# Antibody Fv variants against a DUF1257 domain-containing protein

The target was a DUF1257 domain-containing protein from Cyanobacteriota.

Target sequence (residues cited without a prefix): MSHFSTLRTKISNAEILKTSLSDLGLTVKTNADVRGYNGQRLRADIVAQLEGEYDLGWSENSDGTYDLIADLWGVAKKHNQTELINSINQKYAVNKTLAEAKQRGLENANVKLVVQ

Starting Fv (H: heavy, L: light, each numbered sequentially): VH: QVQLVQSGAEVKKPGSSVKVSCKASGGSISDLYISWVRQAPGQGLEWMGWIRARRGWINYAQKFQGRVIITADESSNTAYMELNSLKSEDTAVYYCAKNEDGWLGLGGAESADYFDIWGQGTMVTVSS VL: DIVLTQTPLSLPVSLGDQASISCRSSQSVVFFGGGNFLHWYLQKPGQSPKLLIYKASERASGVPDRFSGSGSGTDFTLKISRVEAEDLGVYFCSQSVDGPQTTFGAGTKLELK

Computed backbone of the complex, before any changes:
């Protein structure tokens, strides 16, 4: 009997999360249902559709961080759930760092144009 | 600190319904992670379901699917558990309890759900 | 479902005794790389359950250090180094590992001889 689990995360940027999921080759939906056991569904802000009949979802908490919602037993039938979630977290961290570096690079380019 | 105060004892006939309330103080019901757990006389504990009202997330134990309705009302800061089609074996003390949130870190889960605050319990007796 | 088996179901003691309660899980309660998602509650007569130990070994706020939890994977133990009258009641283990439902052991009644 599979049921939904929910876990707090440190993810706070929805656009970076969506980009990270897409970079991993996952189909991304917004404001959609997360599939669970026996046709159960819960609505989430961001959904990664997985191979099989189960999905991962995230929704914003009151403090701006995103909570994970998923039937993790169902996900585990076709995926190594630890590796999958770790890959998402790692891609998110990389993409956040790249987004910050891109912003700094644009700021540096503007400064060089003005000075020179 | 969060506190949970439940409605009073009820006596019901078989086939009827009961709706137990759980009023929170020290926190918004919408931000709390609330479970319902019951205990038949002389028996152990049985989880019935949870709600995270702000997100509209509700999950029911398979045994109670179709008979239990868990809701919350932000304006009264109260969660509710309604159990329908009552039978004598539904005679129990019904508790609401606050789950502590589980956390997901870089290497996996860093903490787990557990019930850190319990209501005082509501006795529901089902008899003909 | 993950089944938790507690032993013994009844534990008669004298005040000042050491007490040891076992909880065995039908499946590992280790989740995502090492956390043991097994918890202990004490229900005193006429009261709600109260959290005693979480994550196998962490004492909840206000719990005396005579209580200790240990174990990993499937086998867990709660120990009381010196039983006091306030420790009497029913002890439940529970699991919250990535599974469909929280489940509880049947309970161990700690009672005076």

All structures and effects on binding were computed, not measured.

## Round 1: H:L104->W + L:D98->H

The H:L104->W + L:D98->H variant was predicted to bind better and was kept. At position 104 in CDR-H3, tryptophan retained leucine's contacts with L7 and I85 and its backbone hydrogen bond to R8, exchanged T9 for T82, and hydrogen-bonded to N86. An indole plausibly suited this partly polar groove between strand and helix. In CDR-L3, L:H98 lay against W73, whereas aspartate had bonded to S5. The two contributions were not separated.

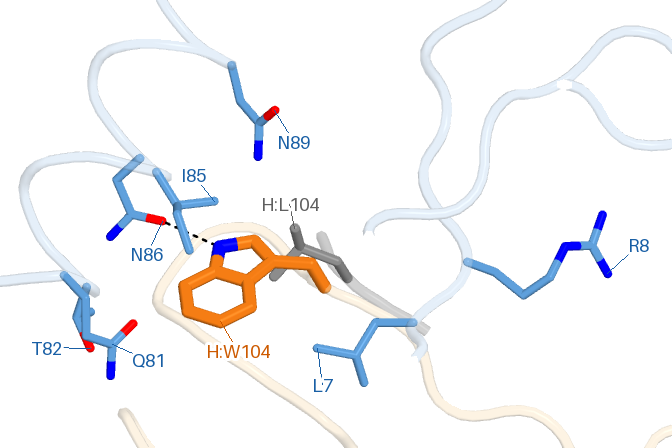
H:L104->W near L7, R8, T82, I85 and N86, with the old side chain gray, the new one orange and target residues blue. Only one of the repeated predictions is pictured each time, with dashes for its possible hydrogen bonds; a bond that most other predictions lack is treated as absent in the text.

## Round 2: H:R55->H + H:W57->I + L:G99->P

Carrying H:R55->H + H:W57->I + L:G99->P, the binder improved in predicted binding and became the best design so far. In CDR-H2, H:H55 replaced arginine's salt bridge to D67 with a hydrogen bond and kept the bond to N61. It also covered T6, S59 and I69, previously contacted by H:W57, while H:I57 retained only L42. The substitutions may therefore have been complementary. L:P99 reached W73, where glycine had only grazed the target's N-terminal segment.

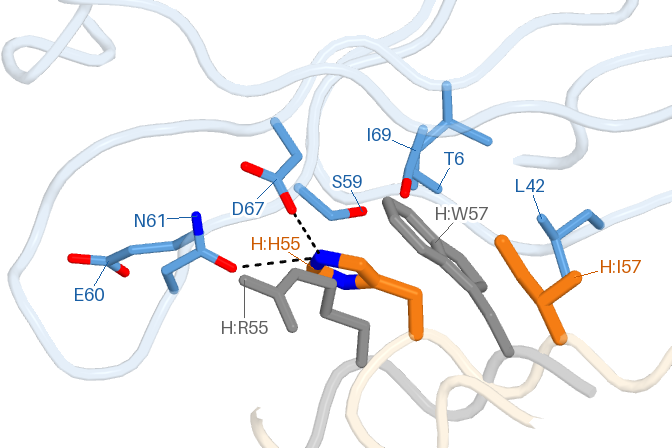
H:R55->H + H:W57->I with T6, L42, S59, N61, D67 and I69.

## Round 3: H:W103->Y

H:W103->Y appeared neutral for predicted binding and was not retained. Tyrosine lay along R8, T9 and K10 just as tryptophan had, suggesting that this CDR-H3 position did not need the larger ring system.

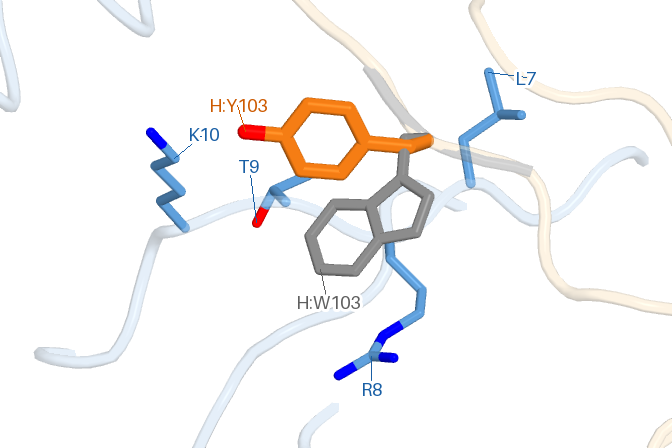
H:W103->Y beside R8, T9 and K10.

## Round 4: H:G102->D

Predicted binding went down sharply with H:G102->D, which was discarded. Glycine had formed a backbone hydrogen bond with R8; aspartate lost it and scarcely reached that residue, despite their opposite charges. H:W104 also left L7. The loop probably had little tolerance for a side chain so close to the target strand.

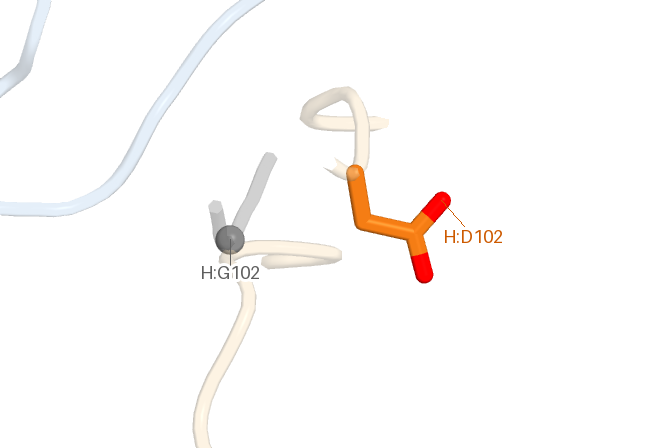
H:G102->D, with the old binder superposed on the new pose and no target residue near enough to draw.

## Round 5: H:D101->E + H:G107->Y

With H:D101->E + H:G107->Y, predicted affinity stayed about where it was, and neither change was kept. Glutamate preserved aspartate's salt bridge to R8, so either acid seemed adequate. Tyrosine, like the glycine it replaced in CDR-H3, only skimmed T82 and N86.

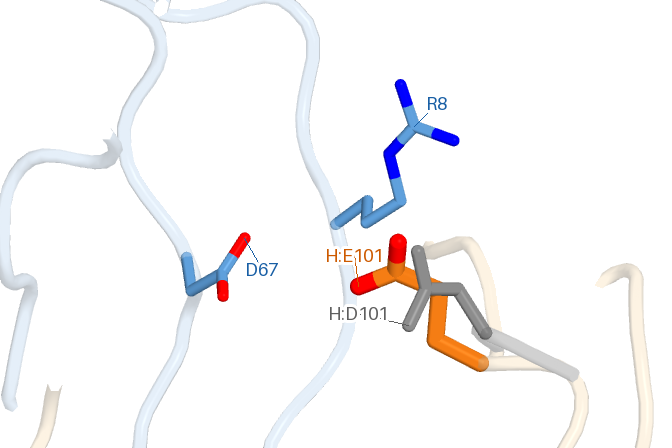
H:D101->E with R8 and D67.

## Round 6: H:R52->F + L:P100->H

The H:R52->F + L:P100->H variant bound better in the prediction and was carried forward. H:R52 had bonded to N61 and formed a salt bridge with D67, but also sat close to the positively charged R8. Phenylalanine gave up those bonds and removed the like-charge pairing, which may have been a favorable exchange. L:H100 contacted the target's H3 as proline had, and the H:G107 backbone gained a bond to N86. Neither change was tested alone.

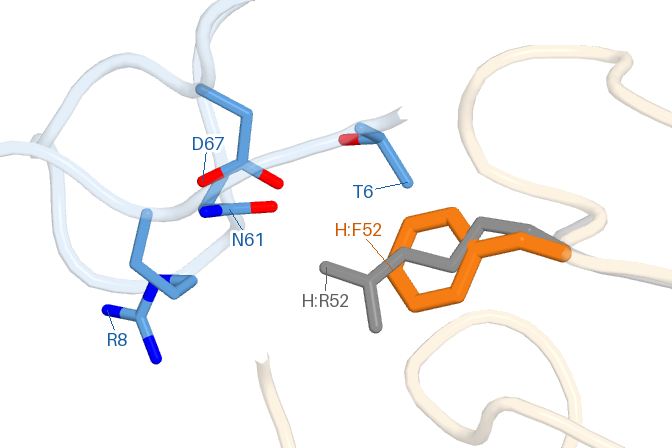
H:R52->F among T6, R8, N61 and D67.

## Round 7: H:Y33->D + H:G56->S + H:G102->T

Carrying H:Y33->D + H:G56->S + H:G102->T, the binder was impaired in predicted binding and was set aside. In CDR-H1, aspartate lost tyrosine's packing and hydrogen bond with T6, while H:S56 remained marginal to L42. H:T102 kept the backbone bond to R8 and touched L7, but H:W104 lost L68 and L:V97 lost W73. Threonine may have displaced its neighbors, although the cause was not isolated.

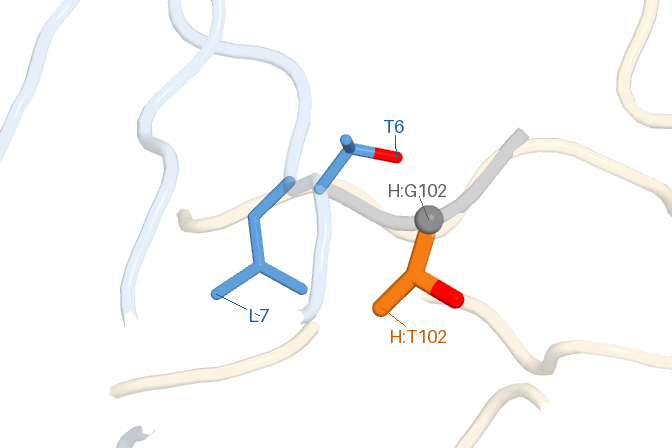
H:G102->T next to T6 and L7.

## Round 8: H:Y33->I

H:Y33->I appeared to help predicted binding, and this variant became the best design so far. Tyrosine had rested against T6 and bonded to its backbone, whereas isoleucine made only glancing contact. The contacts did not explain the gain, but the tyrosine hydrogen bond was evidently dispensable.

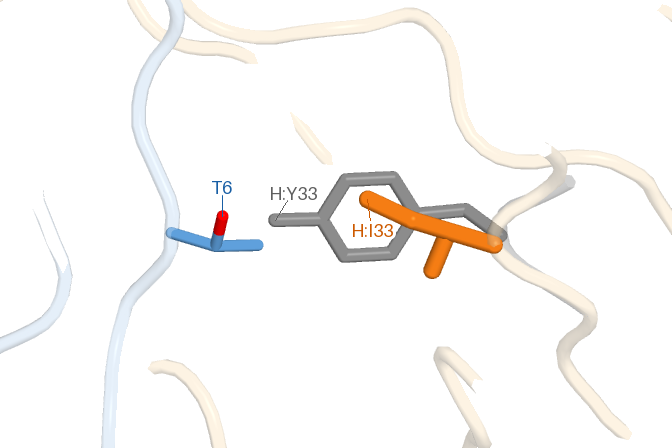
H:Y33->I beside T6.

## Round 9: H:W104->L + H:S111->G

Predicted binding dropped steeply with H:W104->L + H:S111->G, and the pair was rejected. Leucine kept L7, I85 and the R8 backbone bond and regained T9, but lost L68, L72, T82 and the bond to N86. H:G111 gave up serine's faint contact with L7, and L:P99 and L:H100 left the target's N-terminal segment. An underfilled groove was a likely cause, possibly compounded by a more flexible loop.

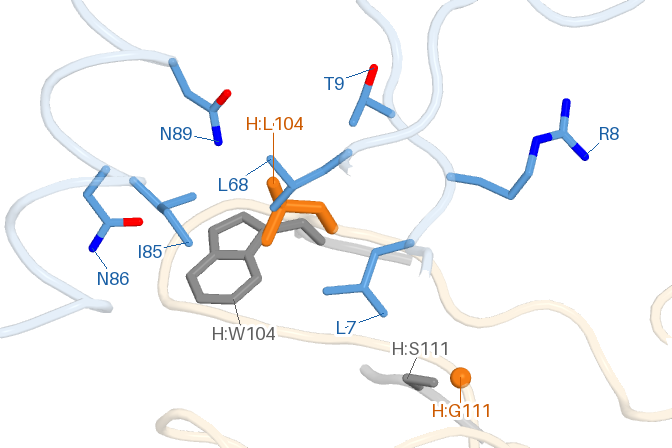
H:W104->L + H:S111->G with L7, R8, T9, L68, I85 and N86.

## Round 10: H:A109->L + H:S111->G

With H:A109->L + H:S111->G, predicted affinity fell, and the changes were dropped. Leucine pressed against L7, which alanine had only brushed, while H:G111 again made no stable contact. However, H:W104 lost L68 and L72, and H:W103 lost T9. Added bulk or the loss of serine may have unsettled CDR-H3.

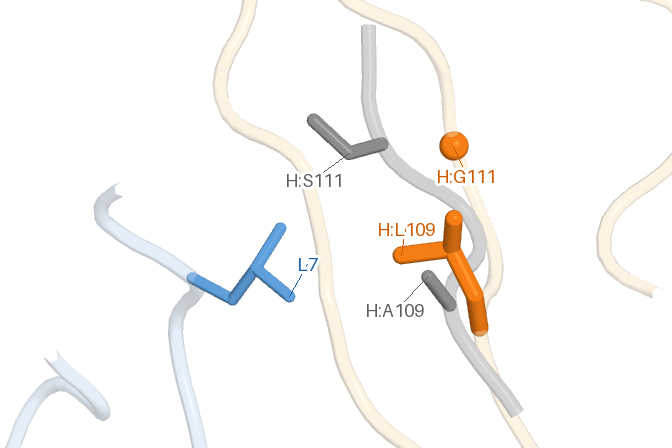
H:A109->L + H:S111->G near L7.

## Round 11: H:R54->S + H:G107->D + L:G33->I

The H:R54->S + H:G107->D + L:G33->I variant was predicted to bind far worse and was discarded. Serine no longer reached N61 and S62, the target loop covered by H:R54. H:D107 lost glycine's slight contact with T82 and N86, and L:I33 in CDR-L1 gained only a marginal one with T82. Shortening H:R54 probably contributed, but its share was unresolved.

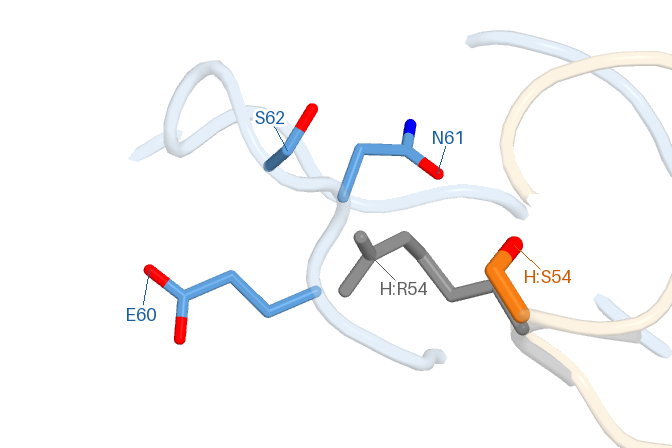
H:R54->S opposite E60, N61 and S62.

## Round 12: H:W103->R + H:Y114->A + L:H100->S

Carrying H:W103->R + H:Y114->A + L:H100->S, the binder weakened in the prediction and was not kept. H:R103 exchanged tryptophan's packing along R8 and T9 for a backbone bond to R8, while H:G102 lost its own bond and H:D101 its salt bridge. L:S100 hardly reached the target's H3. Position H:114 had no stable target contact before or after, although its tyrosine may have supported the loop from within.

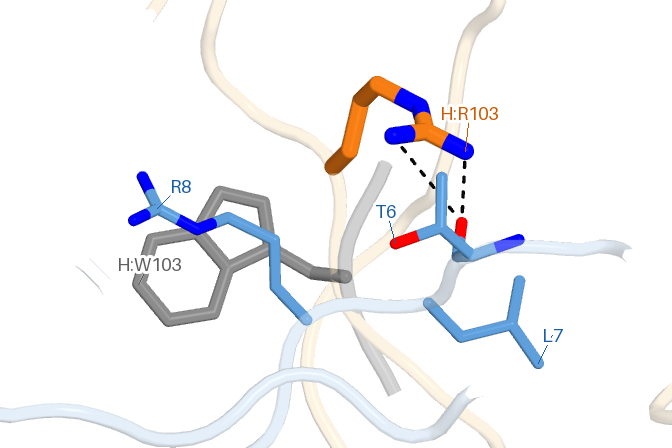
H:W103->R near T6, L7 and R8, with the old binder superposed on the new pose.

## Round 13: H:W104->L + L:F32->L

H:W104->L + L:F32->L appeared to hurt predicted binding and was rejected. H:L104 again lacked the contacts with L68, L72, T82 and N86. In CDR-L1, L:F32 had covered L72, W73, A76 and Q81, of which leucine retained only Q81. Both smaller side chains left helical surface uncovered, a plausible reason for the loss.

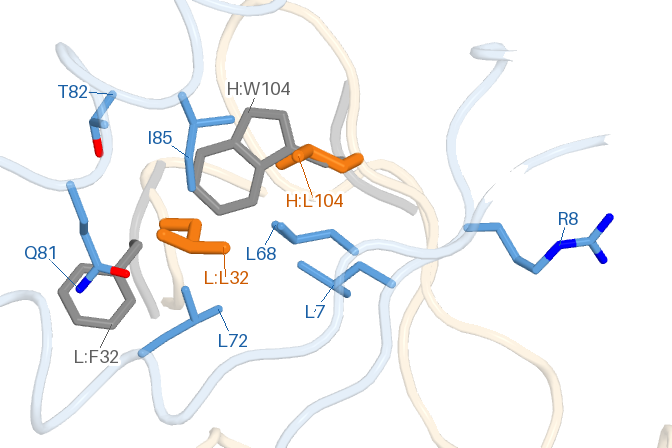
H:W104->L + L:F32->L with L7, L68, L72, Q81, T82 and I85.

## Round 14: H:W103->R

Predicted binding held roughly steady with H:W103->R alone, and tryptophan was retained. Arginine still lay against R8 but not T9, and H:W104 lost L68 and L72 without evident cost. An aromatic ring thus seemed optional at H:103, and the loss in round 12 probably depended on the accompanying changes.

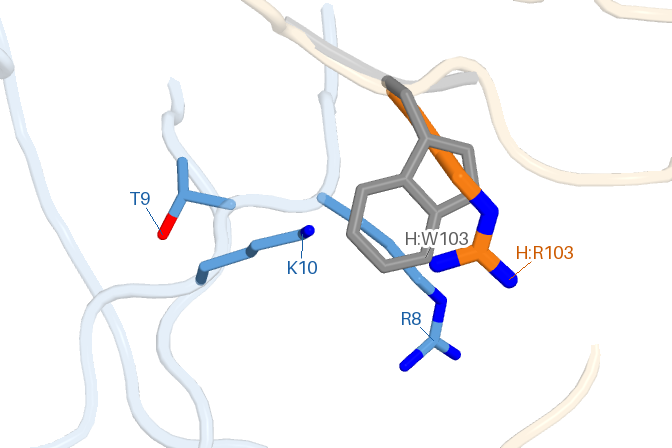
H:W103->R alongside R8, T9 and K10.

## Round 15: L:F32->V

With L:F32->V, predicted affinity declined, and the change was dropped. Valine still touched L72, W73 and Q81 and added a backbone bond to Q81, but did not reach A76. L:F31 also lost W73, and H:W104 lost L72. As in round 13, a smaller aliphatic residue seemed a poor substitute for the ring on this largely hydrophobic patch.

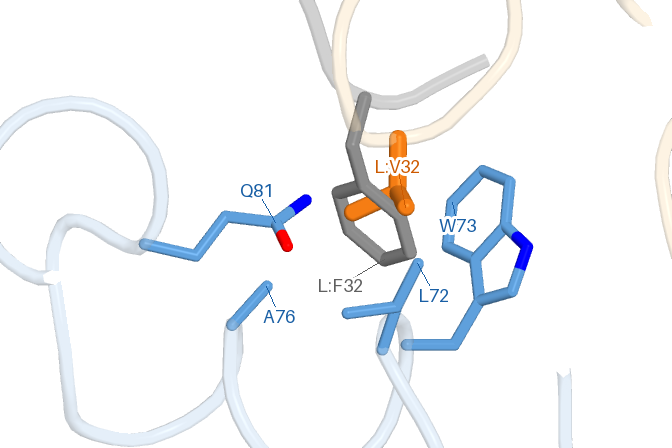
L:F32->V with L72, W73, A76 and Q81, the old binder superposed on the new pose.

## Round 16: H:R54->I

The H:R54->I variant bound worse in the prediction and was set aside. Isoleucine preserved the contacts with N61 and S62, so lost coverage did not explain the result. A long, charged side chain may better suit this polar loop near the acidic E60, which would also fit the serine variant in round 11.

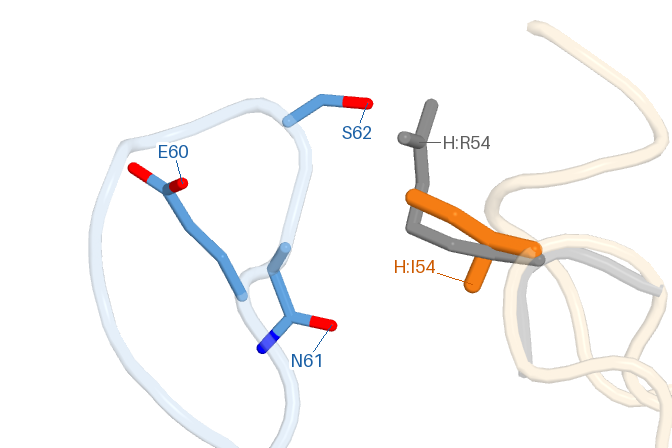
H:R54->I facing E60, N61 and S62.

## Round 17: H:G102->P + H:W103->G

Carrying H:G102->P + H:W103->G, the binder was strongly impaired in predicted binding and was discarded. Proline, which has no amide hydrogen, touched R8 but lost glycine's backbone bond. H:G103 abandoned R8 and T9, and H:W104 lost its own R8 backbone bond along with L68 and T82. The pairing of CDR-H3 with the target strand had apparently come apart.

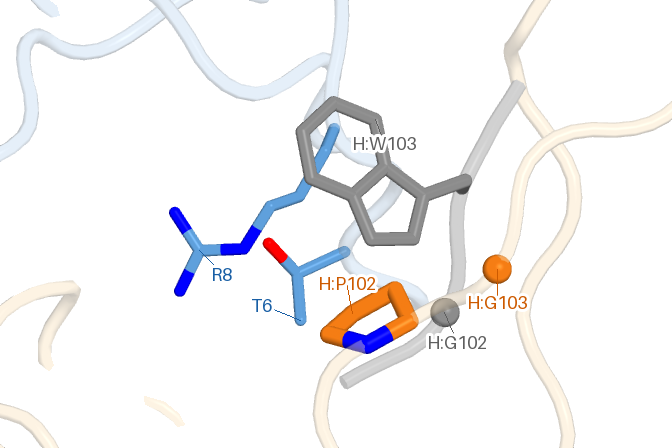
H:G102->P + H:W103->G near T6 and R8, with the old binder superposed on the new pose.

## The resulting design

The best design overall came from round 8 and was predicted to bind far better than the start, with a confidently modelled interface. It carried H:Y33->I + H:R52->F + H:R55->H + H:W57->I + H:L104->W + L:D98->H + L:G99->P + L:P100->H.

Final Fv: VH: QVQLVQSGAEVKKPGSSVKVSCKASGGSISDLIISWVRQAPGQGLEWMGWIFARHGIINYAQKFQGRVIITADESSNTAYMELNSLKSEDTAVYYCAKNEDGWWGLGGAESADYFDIWGQGTMVTVSS VL: DIVLTQTPLSLPVSLGDQASISCRSSQSVVFFGGGNFLHWYLQKPGQSPKLLIYKASERASGVPDRFSGSGSGTDFTLKISRVEAEDLGVYFCSQSVHPHQTTFGAGTKLELK

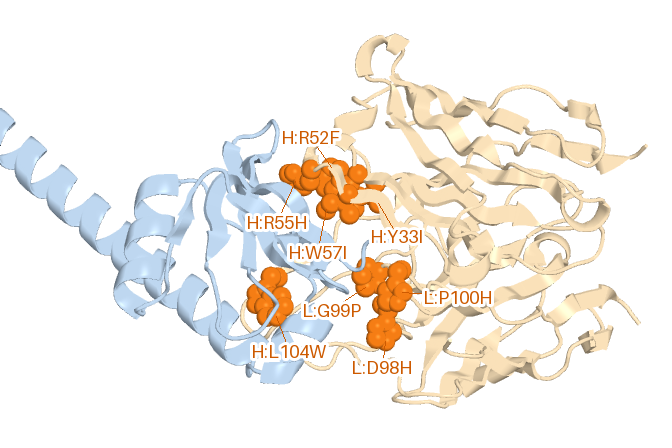
The final complex, with the target pale blue, the binder pale orange and side chains differing from the start as orange spheres.

## What the predictions favored

The predictions favored a CDR-H3 anchored at R8, with an acid at H:101 and backbone hydrogen bonds from H:G102 and H:W104. Every variant replacing H:G102 fared worse, whereas H:103 tolerated tyrosine or arginine. Tryptophan at H:104 filled the groove bounded by L7, L68, L72, T82 and I85 and bonded to N86. The adjoining patch around W73 and A76 favored phenylalanine at L:32, with L:F31 and L:H98 alongside. L:P99 and L:H100 covered the target's N-terminal segment.

Around the target's polar loop and neighboring strands, the favored combination was arginine at H:54, histidine at H:55 bonding to N61 and D67, and nonpolar residues at H:33, H:52 and H:57 near T6 and L42.

The predictions argued against side chains at H:102, smaller residues at H:104 or L:32, and loss of H:R54. Evidence from combined changes also suggested avoiding glycine at H:111 and a positive charge at H:52, close to R8.